Reshaping a minibinder for a Mycobacteriales HD domain protein

The surface this binder covered, on an HD domain-containing protein from Mycobacteriales, was a patchwork of helices and loops, with exposed leucines, valines and a tryptophan set among arginines. The binder was a helical miniprotein of 64 residues. All structures and binding effects described here came from computer prediction, and none was measured in a laboratory.

Target sequence: MSSNDLHDEVEARLAPWQQQLGSDRAAYTNHVLRVLTLCDLLAADQQPRPSTREEFLTAAVLHDIGIWSAGSFDYLAPSCDQARAWLASIDRDDSTGLVVSMIDQHHKLRPAGPPHDPVEIFRRADAIDVERGLLGRFGISRGTYRDLAKRYPNHGFHRRLVSLAARRLRTHPTSPLPMLKW

Starting binder: SRERREARRQVLAILIASSENEPLERRVLSLSDEEIDEIFARARRSPPRGWEGVRRAIREVLSA

In the starting model, the binder's first helix ran past the target's Leu109, Val130 and Glu131 toward His158. Its second helix lay against target Leu134, while the third and fourth reached Trp182 and Leu180. Each step below was made on the running best and compared with it.

Step 1. V11I changed a valine in the binder's first helix that only grazed the target's Leu180 and Trp182. The predicted call: binding was flat. Isoleucine rested against target Leu109 and Trp182, so there was apparently room for an extra carbon, though little reward for it here. The substitution was set aside.

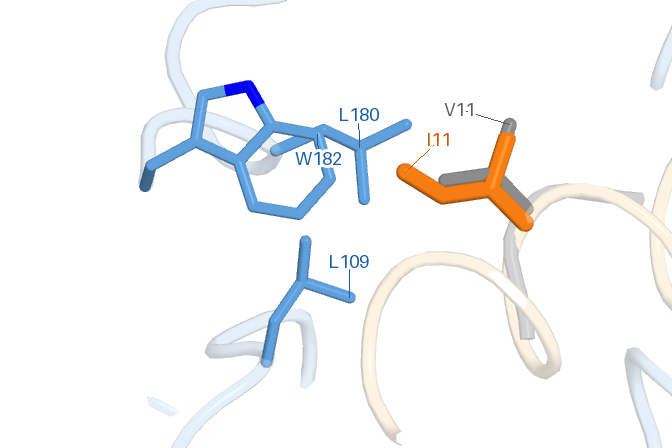
V11I near target Leu109, Leu180 and Trp182, with the old side chain in gray, the new one in orange and target residues in blue. The close-ups each come from a single predicted structure, whose polar contacts are dashed; the text counts only contacts that most of the models share.

Step 2. L12I altered a first-helix leucine that had no consistent contact with the target. Modeling suggested that the binder gained affinity, and this became the running best. Ile12 made no lasting contact either, so any benefit was probably indirect. Elsewhere, binder Glu25 gained a backbone hydrogen bond with target Arg142, and binder Val28 and Leu29 met target Leu134 and Leu135, respectively. Binder Gln10 lost its hydrogen bond to target Arg137, and binder Ala17 lost touch with target His158.

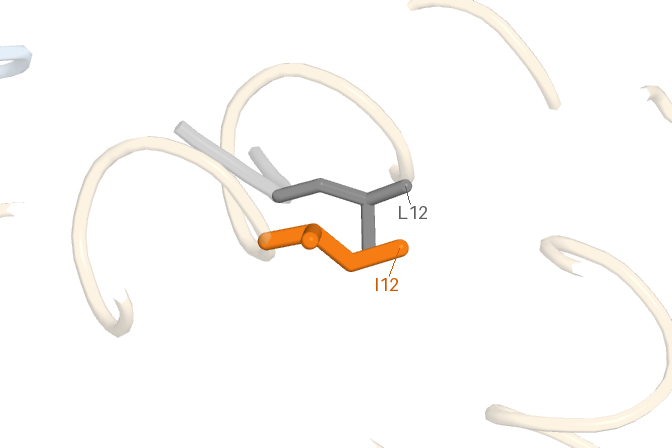
L12I, with no target residue close enough to be drawn.

Step 3. E25N replaced a second-helix glutamate that formed a salt bridge with target Arg132, leaned on Leu134 and made the backbone hydrogen bond with Arg142. The variant was predicted to bind far worse and was discarded. The model could no longer place the binder reliably. Asparagine is shorter and uncharged, so losing both reach and attraction to Arg132 was a plausible cause.

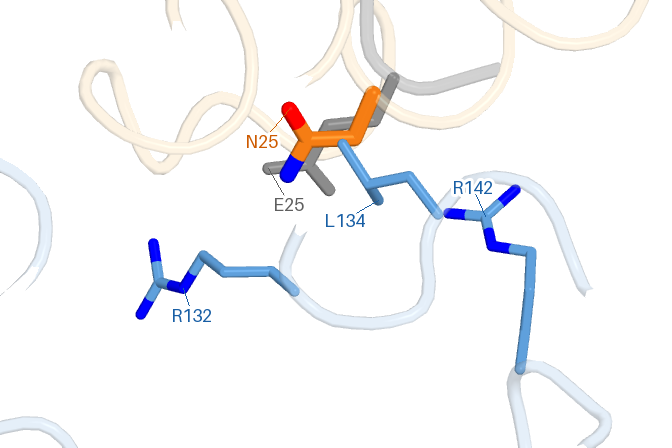
E25N near target Arg132, Leu134 and Arg142.

Step 4. A17L enlarged a first-helix alanine that sat against target Glu131 and Arg132, with a backbone hydrogen bond to the latter. Introducing it brought a steep decline in predicted binding, and it was dropped. No trustworthy arrangement of the complex emerged. The chains probably approached too closely here to admit a leucine.

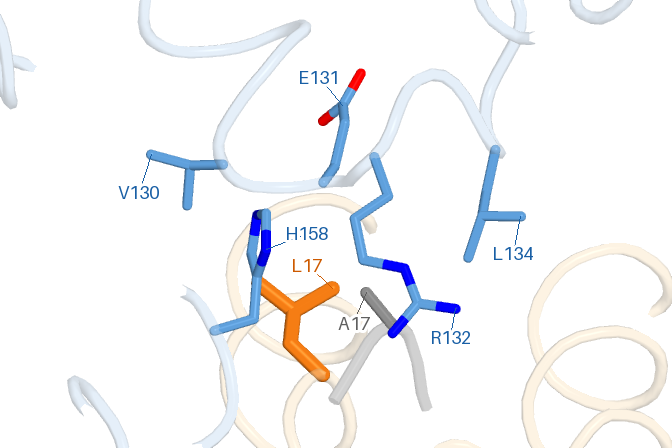
A17L among target Val130, Glu131, Arg132, Leu134 and His158.

Step 5. S18L swapped out the neighboring serine, which touched target His158 and Val162. Following the change, the target was expected to be bound worse than by the running best, which stayed in place. Leucine kept those partners and added Leu161, and binder Gln10 picked up contacts with target Leu109 and Arg137. However, binder Leu15 lost target Val162, suggesting that the added bulk nudged the helix out of its seat.

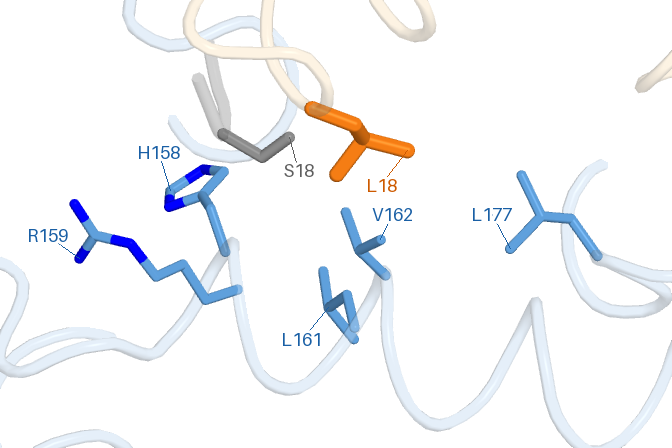
S18L near target His158, Arg159, Leu161 and Val162.

Step 6. R8I replaced a first-helix arginine with no regular partner on the target. This variant seemed, in the model, to bind far less strongly than the running best and was rejected. Its position on the target became uncertain, which the contacts did not explain. One possibility is that arginine helped the binder's own fold, since it favors helices more than isoleucine does.

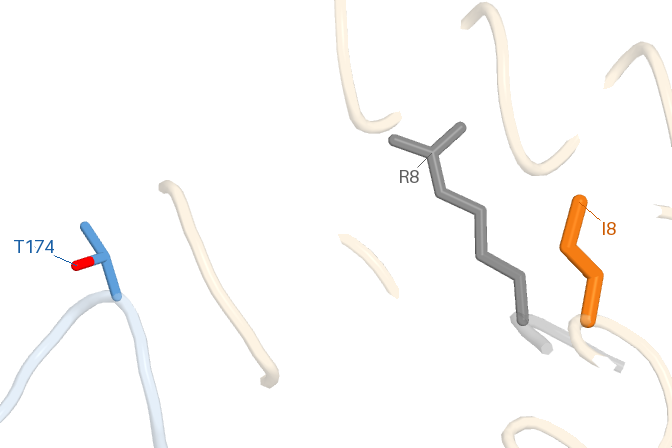
R8I with target Thr174.

Step 7. E25Q returned to the glutamate that engaged target Arg132, Leu134 and Arg142. The computed call: binding was down, and the glutamate stayed. Glutamine still lay against Leu134, but the salt bridge and backbone hydrogen bond were gone. Since glutamine is nearly the same size, this pointed to the negative charge as important. Its extra length may explain why it fared less badly than asparagine.

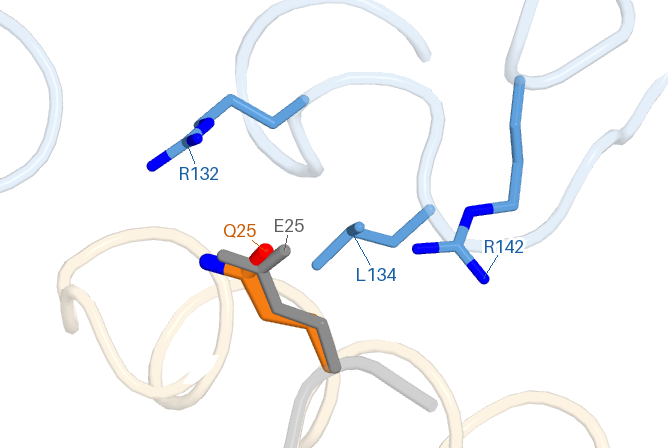
E25Q near target Arg132, Leu134 and Arg142.

Step 8. E20G removed the side chain of a binder loop glutamate that brushed target Arg132 and Arg159. Modeling suggested that the binder retained its affinity, and the running best was unchanged. Glycine held no contact with the target. Unlike Glu25, this glutamate apparently contributed little, despite having arginines nearby.

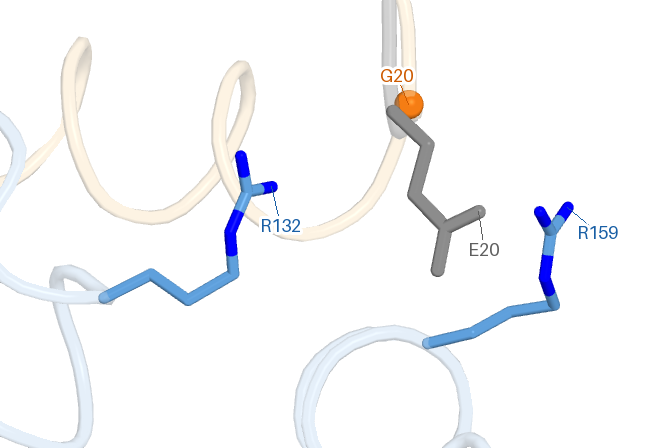
E20G near target Arg132 and Arg159.

Step 9. W51P replaced a fourth-helix tryptophan nestled among target Val162, Leu169, Pro176, Leu177 and Leu180. The variant was predicted to bind much worse and was not kept. The model found no dependable binding geometry. Proline both removes the broad ring that covered this hydrophobic patch and can distort a helix, and either could have been responsible.

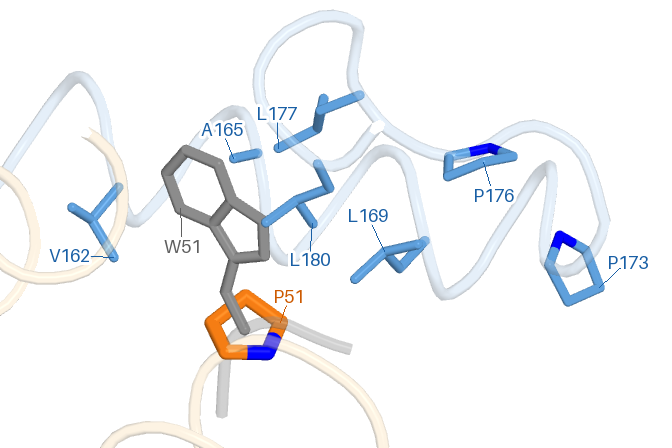
W51P beside target Val162, Leu169, Pro176, Leu177 and Leu180.

Step 10. V28L lengthened a second-helix valine that touched target Leu134 and Leu135. Introducing it gave an improvement in predicted binding and a new running best. Leucine had the same partners, so the gain may have come from a snugger fit against these nonpolar loop residues, or from leucine's greater preference for helices.

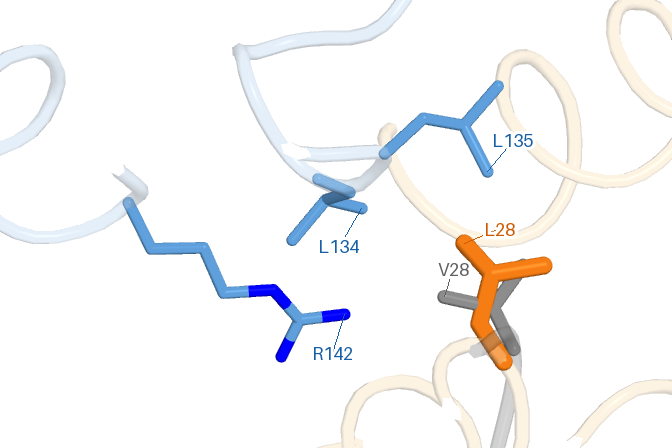
V28L near target Leu134, Leu135 and Arg142.

Step 11. S18A revisited the first-helix serine, now in contact with target His158, Arg159 and Val162. Following this substitution, the target was expected to be bound better than by the running best, so it was carried forward. Alanine kept His158 and Val162 and let go of Arg159. Together with the leucine result, this suggested a tight site suited to a small nonpolar group, which avoids the cost of burying a hydroxyl.

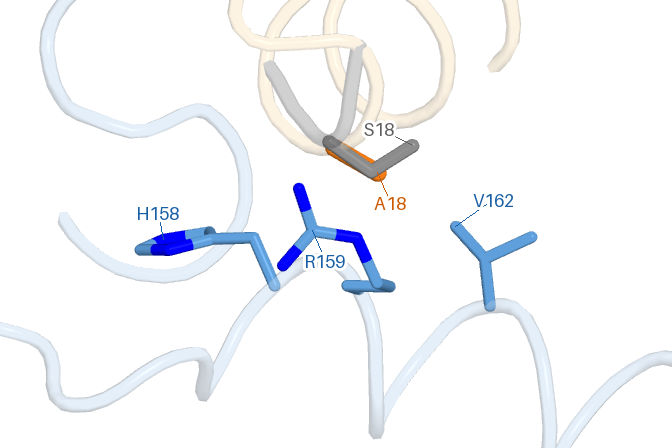
S18A near target His158, Arg159 and Val162.

Step 12. W51Y changed the fourth-helix tryptophan, which by then rested on target Val162, Ala165 and Leu180. The modeled variant seemed to bind about as strongly as the running best, and tryptophan remained. Tyrosine met Ala165, Ala166, Leu180 and Trp182, while binder Ala17 gained contact with target Glu131. Unlike proline, a different aromatic ring could apparently cover the patch adequately.

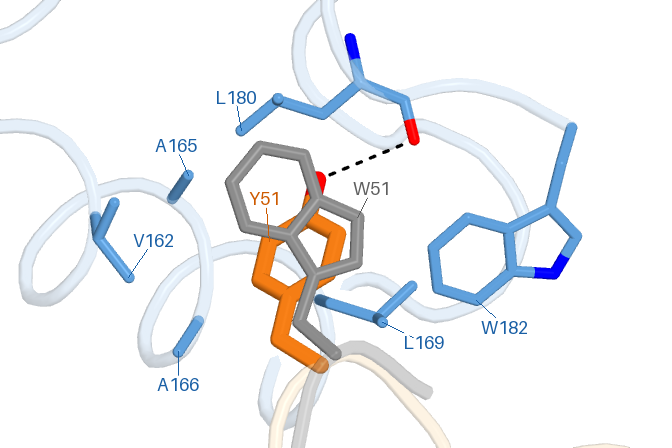
W51Y beside target Val162, Ala165, Ala166, Leu180 and Trp182.

Step 13. A7E and V11I arrived together in the first helix, where Ala7 touched target Leu109 and Val11 skimmed target Trp182. The predicted call: binding was up, and both joined the running best. Glu7 kept Leu109 and formed a salt bridge with target Arg110, while Ile11 settled against Leu109 and Trp182. Binder Gln10 gained hydrogen bonds to target Arg137 and the Leu109 backbone, and binder Ala13 reached target Glu131. V11I alone had been neutral in an earlier design, which made the salt bridge a tempting explanation, but A7E was never tested alone, so the credit belonged to the pair.

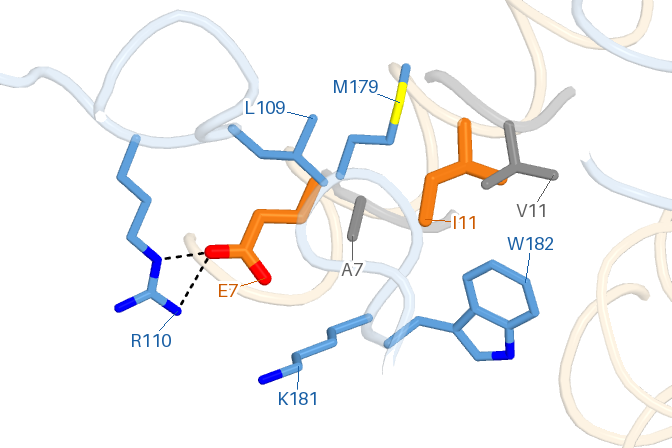
A7E and V11I near target Leu109, Arg110 and Trp182.

Step 14. G50S added a side chain to a binder loop glycine in faint contact with target Trp182. Modeling suggested that affinity held steady, and the substitution was left out. Serine's contact was just as faint, as might be expected at the fringe of the interface.

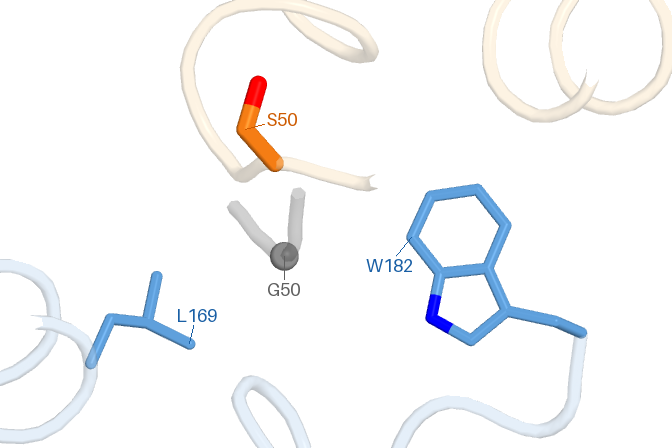
G50S near target Leu169 and Trp182.

Step 15. E52S shortened a fourth-helix glutamate that formed a salt bridge with target Arg170. The variant was predicted to bind about as well, and the running best stood. Serine lost the bridge and only lightly brushed target Ala166. That charge pair was evidently dispensable, perhaps because water competed for both partners.

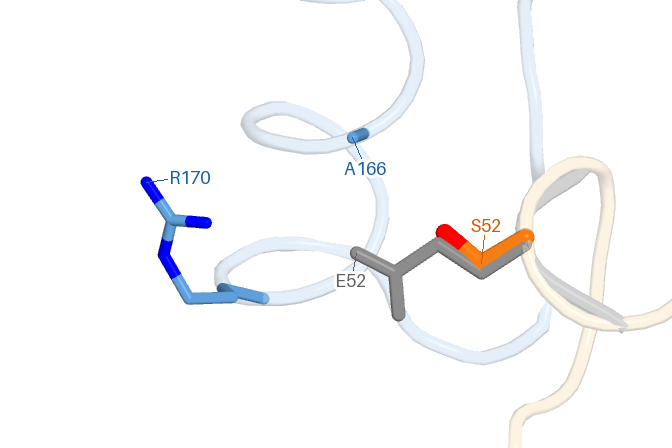
E52S near target Ala166 and Arg170.

The best design overall came from step 13 and carried A7E, V11I, L12I, S18A and V28L. It was predicted to bind far better than the starting design, with a confidently modeled interface.

Final binder: SRERREERRQIIAILIAASENEPLERRLLSLSDEEIDEIFARARRSPPRGWEGVRRAIREVLSA

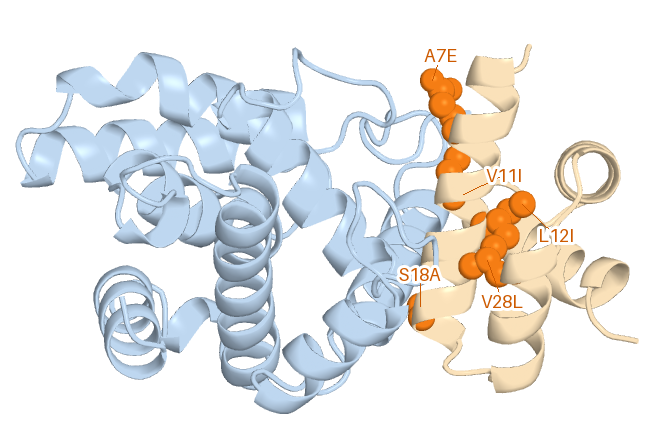
The final complex, with the target in pale blue, the binder in pale orange and side chains that differ from the start as orange spheres.

Against this target, the predictions favored nonpolar side chains sized to their sites. At binder position 28, that meant leucine against target Leu134 and Leu135. At position 51, it meant an aromatic ring, tryptophan or tyrosine, near target Ala165 and Leu180. At positions 17 and 18, close to target Arg132 and His158, it meant alanine.

They also favored well-placed negative charge, most clearly binder Glu25 opposite target Arg132. Binder Glu7 and Ile11 helped as a pair around target Leu109, Arg110 and Trp182, whereas binder Glu20, Gly50 and Glu52 each tolerated the change tried. Binder Arg8 and Ile12 were worth keeping despite their lack of steady contacts. The choices to avoid, according to the predictions, were leucine at 17 or 18, a neutral amide at 25, proline at 51 and isoleucine at 8.